# Substitutions in a minibinder against a cyclic nucleotide-binding domain protein

The starting design is a 67-residue minibinder that lays three helices against a mostly helical surface of a cyclic nucleotide-binding domain-containing protein from unclassified Betaproteobacteria.

Target sequence: MLAALAKGLGPTNSARYEKGKTIMTEGQAGAMMYVVLEGRVAVSIQGKVVERVGPGGVLGEMALIDQSPRAATALAETDSVLLTLNRGVFLQLVKTQPEFGVALLAATAERVRFMASR

Starting design: PPLTEATRRVIAQVAERYGPGLAAFVAEVAAEDDDADEDEDEMSAIPRLIRLLKKRERRDREAGLIQ

Here is the predicted structure of the unmutated complex.
């Protein structure tokens, strides 16, 4: 859902991460959010894996929302392709594509609800 | 505190597209916060709701509810 909605951004907003590559590091400043297009990303906090994110999942959105440091480390657990969005593109999508904003909120809510139910 | 009009519209869209259970969860989280701007639109409501969800997650993790 999110990947399809974000395709209107242009075909060059993706990056490949080989297995074992770090996408973002807990505690560091970040400027991008990501949507997993292919592969699987392990998300860890203080060295403990708390979630694995597959296609359609979202990473790093908090840096765009409140400019906070990365809350978690994300590492490509398999070869992965991720869509990358800067703040300007993120805000434009939320403003002009209501389905994108709702999909992002829903994905976040599902993740938070699932983590609470573990 | 009552939900803003924009927040209600966003939650209704969550219910329509993703089901009433997820929408109820978003509404629950939104109701815990009372600093929403009554004049907000979807552009501001969605980031605020995401921030509230992440704040709840952080709180639950620190309290040991979700480790």
């Amino acid at each position: 859902m999110l990947a399809a909605l974000a395709k209107g951004l242009g075909p060059t907003n993706s990056a490949r991460y080989e297995k074992g590559k770090t996408i973002m590091t807990e505690g560091q400043a970040g400027a991008m959010m990501y949507v997993v297009l292919e592969g699987r990303v392990a998300v860890s906090i203080q060295g403990k894996v708390v979630e694995r994110v597959g296609p359609g999942g979202v990473l790093g959105e908090m840096a765009l929302i409140d400019q906070s440091p990365r809350a978690a480390t994300a590492l490509a657990e398999t070869d992965s392709v991720l869509l990358t969005l800067n703040r300007g593109v993120f805000l434009q999508l939320v403003k002009t594509q209501p389905e994108f904003g709702v999909a992002l909120l829903a994905a976040t809510a599902e993740r938070v609800r699932f983590m609470a139910s573990r | 505190p009552p939900l803003t009009e924009a927040t209600r519209r966003v939650i209704a869209q969550v219910a329509e597209r993703y089901g009433p259970g997820l929408a109820a969860f978003v509404a629950e989280v939104a109701a815990e916060d009372d600093d929403a701007d009554e004049d907000e639109d979807e552009m501001s409501a969605i980031p605020r709701l995401i921030r509230l969800l992440k704040k709840r997650e952080r709180r639950d993790r620190e309290a040991g509810l979700i480790q």

The binder's helix 3 runs along target residues Gly101 to Val112 and also reaches Glu61, Met62 and Ile65. Helices 1 and 2 cover the target from Val102 to Arg113, and the binder's tail rests on Met115 and Ala116. All structures and outcomes here are computed, and none has been checked by experiment.

1. Incorporating Arg17→Phe + Lys54→Gly is predicted to reduce affinity sharply. Binder Arg17 only grazes target Glu99, but Lys54 forms a salt bridge with target Glu61 and lies against Met62 and Thr108. The mutant cannot be placed reliably. Glycine removes that side chain and may loosen helix 3, though Phe17 could share the blame.

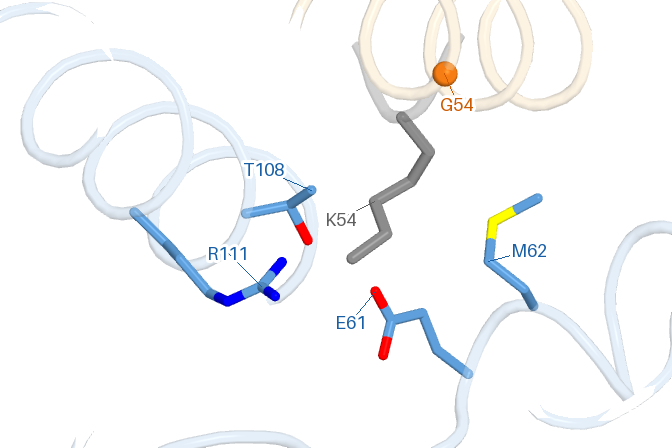
Lys54→Gly overlaid on the earlier pose near target Glu61, Met62, Thr108 and Arg111, with the old side chain gray, the new one orange and target residues blue. Here and below, any dashes link polar atoms that lie close in one sampled model; a bond that most other predictions lack is treated as absent in the text.

2. The predicted affinity conferred by Val14→Trp + Leu22→Glu falls far below that of the best design so far. Binder Val14 brushes target Val102 and Leu105, while Leu22 sits against Ala106, Ala109, Glu110 and Arg113. No convincing complex remains. Tryptophan may be too bulky, or the new carboxylate may be repelled by Glu110.

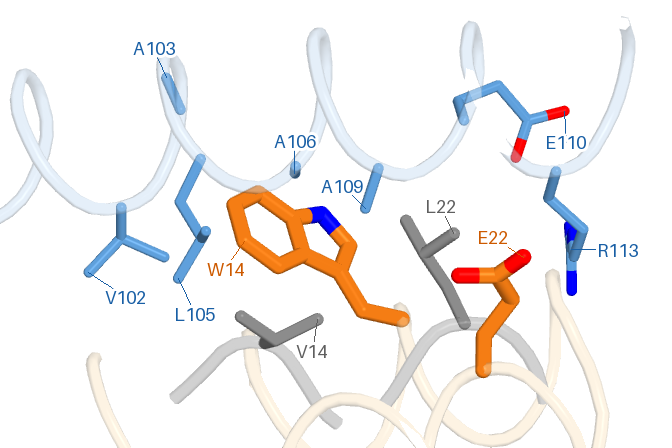
Val14→Trp + Leu22→Glu overlaid on the earlier pose near target Val102, Leu105, Ala106 and Glu110.

3. In the Leu22→Ile mutant, predicted recognition of the target is about equal to that of the best design so far. Isoleucine retains contact with target Glu110 but loses Ala106, Ala109 and Arg113, so those contacts seem individually dispensable. Leucine stays.

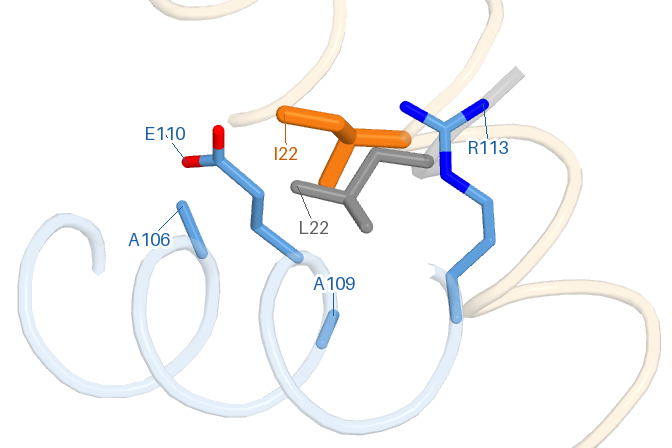
Leu22→Ile beside target Ala106, Ala109, Glu110 and Arg113.

4. Introducing Arg51→Glu + Leu53→Gln is expected to weaken binding greatly. Binder Arg51 leans on target Met62, and Leu53 on Thr108 and Ala109. The mutant has no dependable binding mode. Reversing a charge and putting an amide into a largely nonpolar contact are both plausible causes.

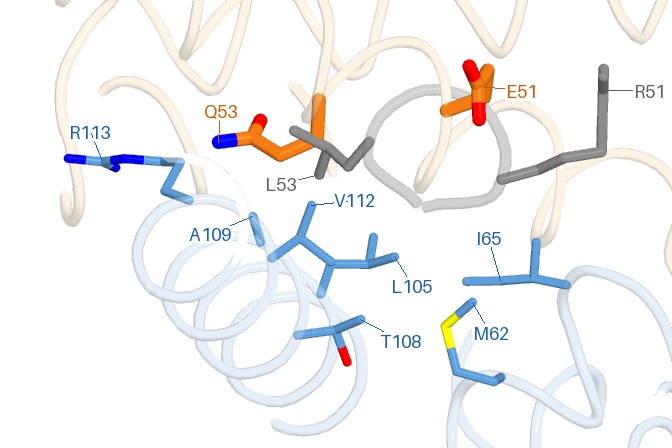
Arg51→Glu + Leu53→Gln near target Met62, Thr108 and Ala109.

5. The computed affinity with Tyr18→Trp + Leu53→Phe trails the best design so far by a wide margin. Binder Tyr18 lies over target Ala103 and Ala106, and Leu53 over Thr108 and Ala109. The mutant's position becomes uncertain. Such small target side chains let helices approach closely, so either enlargement could push them apart.

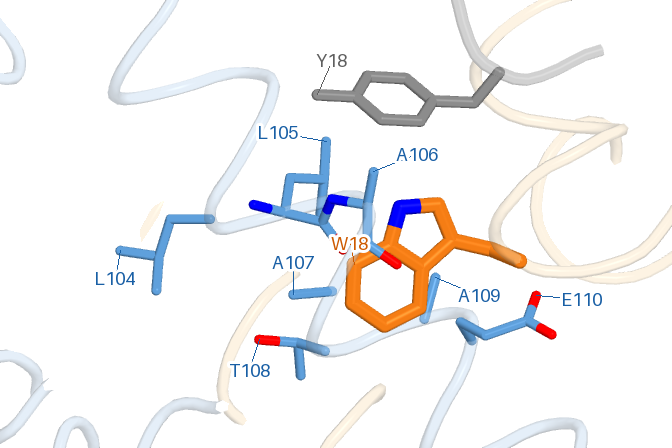
Tyr18→Trp overlaid on the earlier pose beside target Leu104 to Glu110.

6. With Met43→Gln + Ile46→Leu, modelled recognition is much poorer. Binder Met43 rests on target Lys95 and Ile46 on Gly101, and neither replacement can be located with confidence. Glutamine adds polarity, while leucine changes the shape presented to the backbone exposed at the glycine. The two effects cannot be separated.

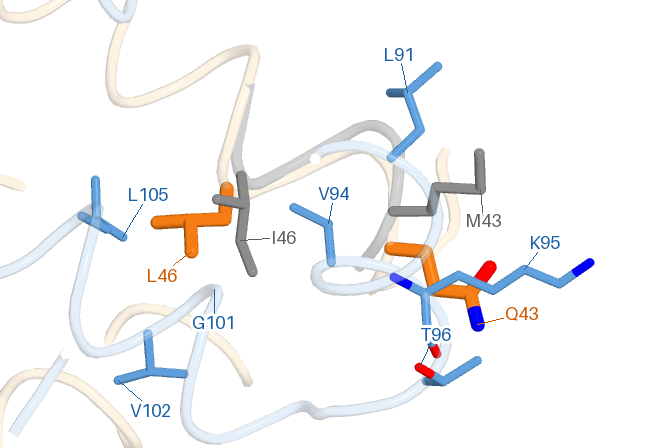
Met43→Gln + Ile46→Leu overlaid on the earlier pose near target Val94, Lys95 and Gly101.

7. Incorporating Ile50→Lys + Arg51→Lys is predicted to cost a great deal of affinity. Binder Ile50 nestles among target Ile65, Leu104 and Leu105, with Arg51 against Met62. The mutant finds no settled fit. Position 51 keeps its charge, so suspicion falls on the lysine facing the hydrophobic cluster.

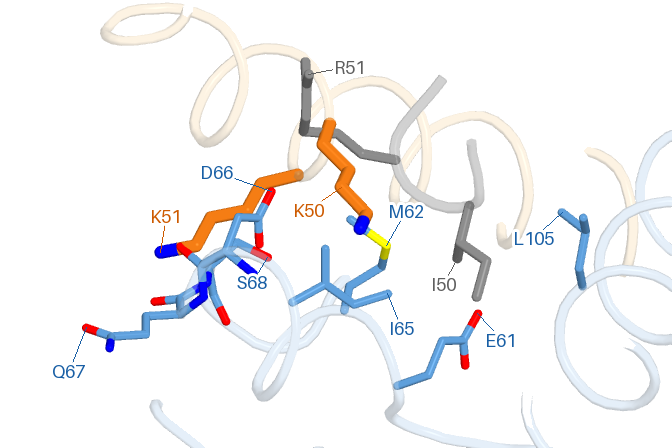
Ile50→Lys + Arg51→Lys overlaid on the earlier pose near target Met62, Ile65 and Leu105.

8. The expected affinity with Ile50→Lys alone is far below that of the best design so far. Again there is no trustworthy complex, so this substitution suffices without any change at 51. Burying a charge among target Ile65, Leu104 and Leu105 probably costs too much.

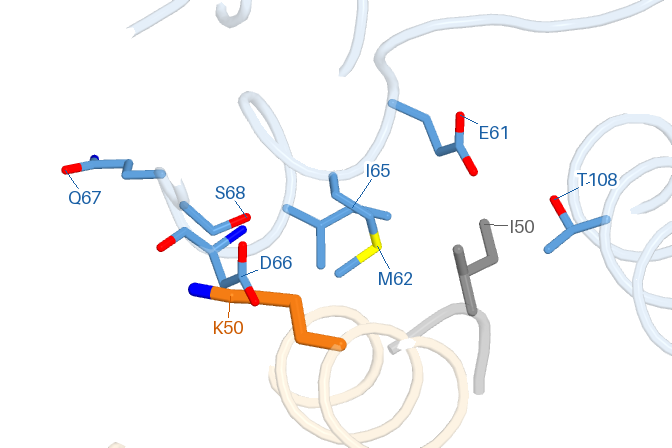
Ile50→Lys overlaid on the earlier pose near target Glu61, Met62, Ile65 and Thr108.

9. In the Glu42→Ser mutant, predicted recognition is far poorer. Binder Glu42 has no persistent contact with the target, yet the mutant no longer docks reliably. The contacts do not explain this, although serine, a weaker helix former, might unsettle helix 3.

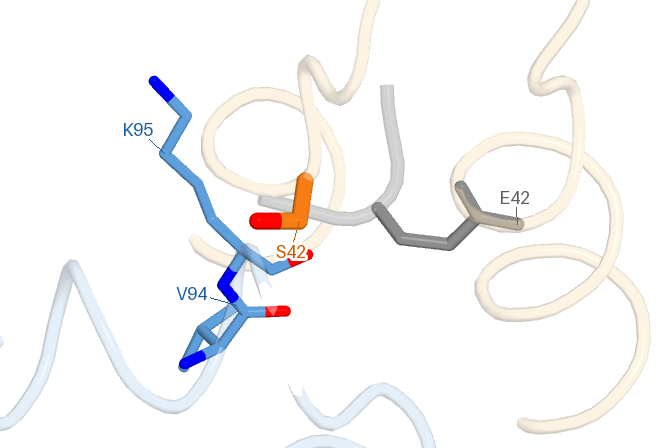
Glu42→Ser with target Val94 and Lys95.

10. Introducing Leu49→Pro + Asp60→Gln is expected to lower affinity steeply. Binder Leu49 meets target Leu105, whereas Asp60 only skims Ala116. The modelled complex becomes unreliable. Proline is the likelier culprit because it interrupts backbone hydrogen bonding within helix 3, but it is not tested alone.

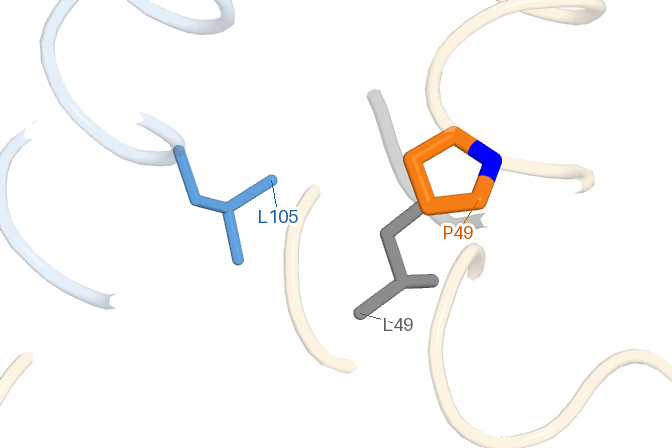
Leu49→Pro overlaid on the earlier pose beside target Leu105.

11. The computed affinity conferred by Leu53→His lags far behind the best design so far. Leucine's fit against target Thr108 and Ala109 gives way to an ill-defined complex. A flat, polar ring apparently suits this snug, mostly nonpolar site badly.

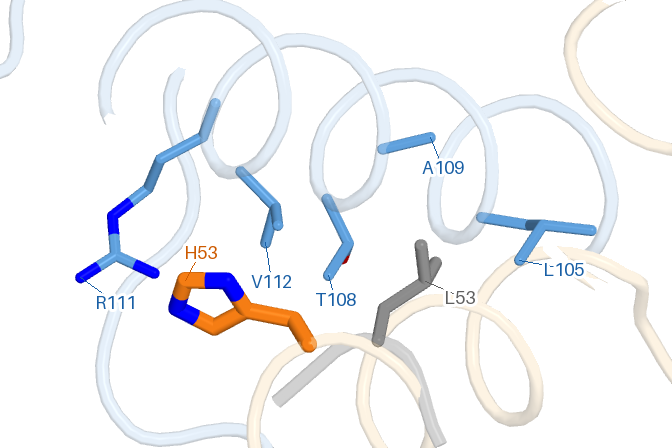
Leu53→His overlaid on the earlier pose near target Leu105, Thr108, Ala109 and Val112.

12. With Pro47→Ser, modelled recognition is essentially unchanged. Serine only brushes target Ile65, which proline contacts more fully. Elsewhere, binder Leu53 gains target Val112 and binder Lys54 loses Thr108. The proline ring seems unnecessary, but serine brings no advantage and is not kept.

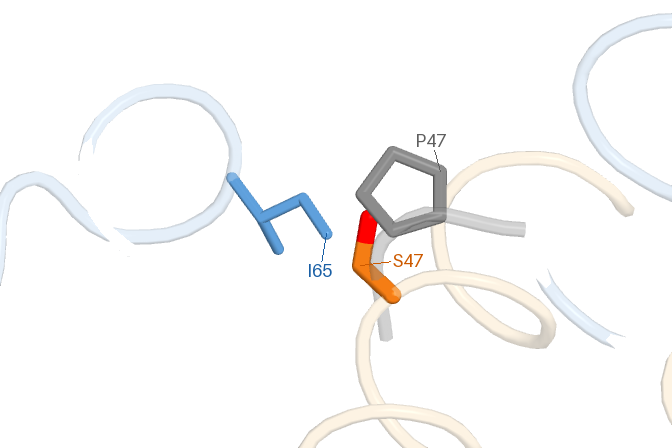
Pro47→Ser beside target Ile65.

13. Incorporating Leu53→Glu is predicted to reduce affinity severely. No credible complex forms, presumably because a carboxylate against target Thr108 and Ala109 sheds water without finding a partner. Together with the glutamine, phenylalanine and histidine mutants, this suggests that position 53 needs both leucine's nonpolar character and its shape.

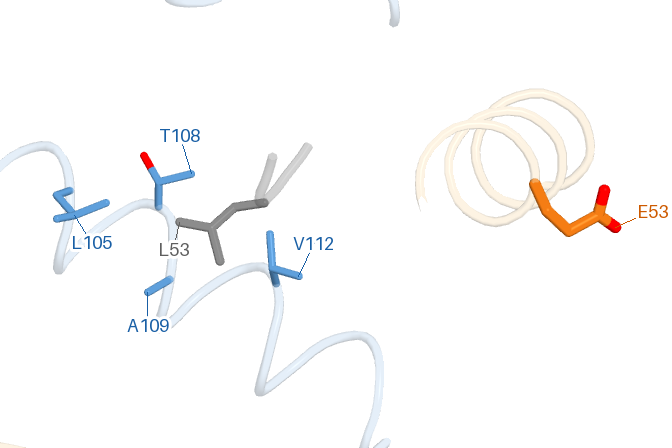
Leu53→Glu overlaid on the earlier pose near target Leu105, Thr108, Ala109 and Val112.

14. The predicted affinity conferred by Glu57→Gln + Gln67→Pro exceeds that of the best design so far. Binder Gln57 stays against target Val112 but gives up the salt bridge to Arg111. Pro67 settles on target Met115, where glutamine had only grazed Lys48 and Arg118. The new nonpolar contact may outweigh the lost ion pair, though neither substitution is isolated. Both are carried forward.

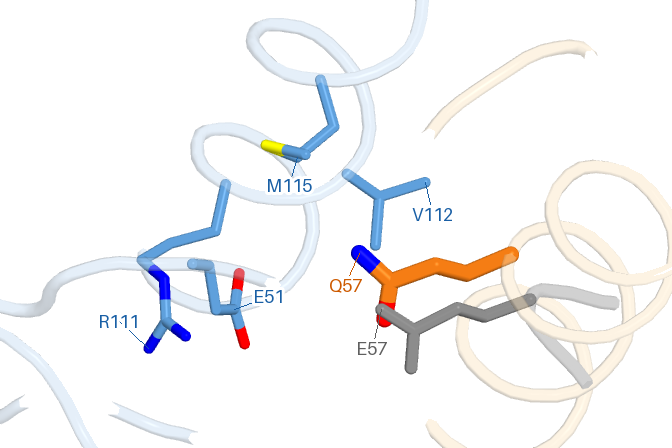
Glu57→Gln near target Glu51, Arg111, Val112 and Met115.

15. In the Leu22→Ile + Pro67→Tyr mutant, predicted recognition is poorer than in the best design so far. Binder Ile22 keeps target Glu110 and Arg113 but loses Ala106 and Ala109, the latter now met by binder Phe25. Tyr67 leaves target Met115 for Lys48 and Val50, and binder Arg61 loses Val50. Since Ile22 was neutral earlier, the rearranged tail is the more likely cause. Neither substitution is kept.

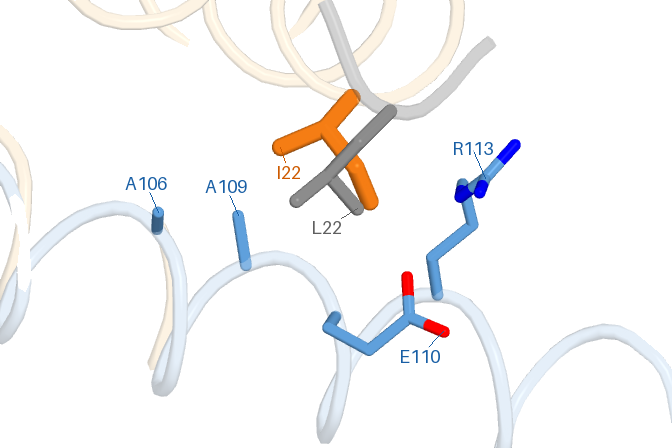
Leu22→Ile beside target Ala106, Ala109, Glu110 and Arg113.

16. Introducing Pro1→Ser is expected to boost affinity. Neither residue makes lasting contact with the target from the binder's N-terminus, so the interface offers no explanation. Ser1 is carried forward.

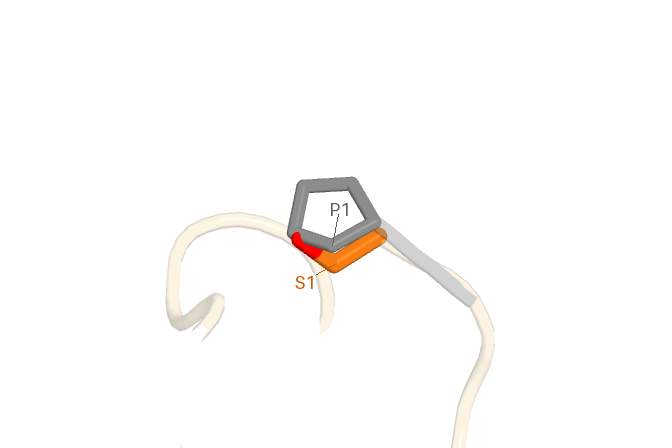
Pro1→Ser, with no target residue close enough to be drawn.

17. The computed affinity conferred by Pro47→Leu surpasses that of the best design so far. In that design, binder Pro47 only just reaches target Ile65. Leucine engages both Ile65 and Phe90, and binder Val14 now sits against target Leu105. Since serine was neutral here, the gain probably comes from filling a hydrophobic space more than from removing proline. Leu47 is kept.

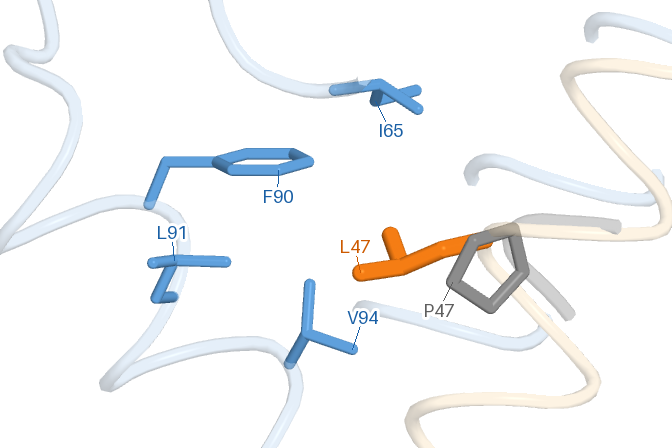
Pro47→Leu among target Ile65, Phe90, Leu91 and Val94.

The best design overall carries Pro1→Ser + Pro47→Leu + Glu57→Gln + Gln67→Pro. Its interface is modelled with confidence, and its predicted binding is far better than that of the starting design.

Final design: SPLTEATRRVIAQVAERYGPGLAAFVAEVAAEDDDADEDEDEMSAILRLIRLLKKRQRRDREAGLIP

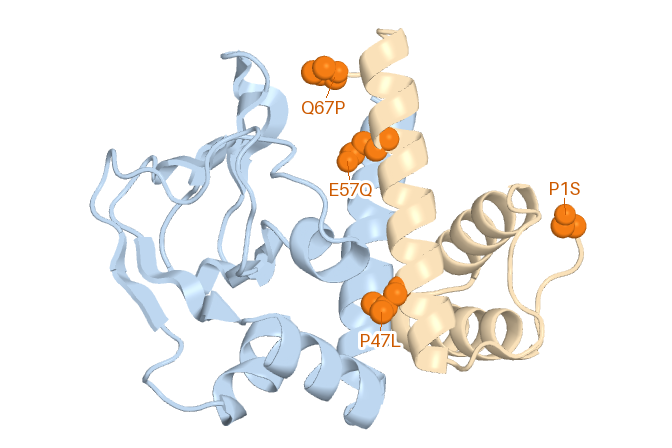
The final complex, with the target pale blue, the binder pale orange and the side chains that differ from the start as orange spheres.

For this target, the predictions favor an unbroken helix 3 with an aliphatic face. Binder Leu47 reaches target Ile65 and Phe90, Ile50 joins Ile65, Leu104 and Leu105, and Leu53 fits against Thr108, Ala109 and Val112. Charge at 50 and polar or charged residues at 53 are the clearest things to avoid. Binder Glu42 is also worth keeping, despite its lack of contacts.

The evidence elsewhere comes mostly from paired substitutions and is less certain. It favors keeping binder Tyr18 over the target's alanines, an aliphatic residue at 22, Met43, Ile46 and Leu49 along helix 3, and Lys54 opposite target Glu61. Bulkier aromatics between the helices, or glycine and proline in the middle of helix 3, look risky. At the far end, the predictions favor neutral Gln57 together with a compact Pro67 on target Met115, and do not require a salt bridge to target Arg111.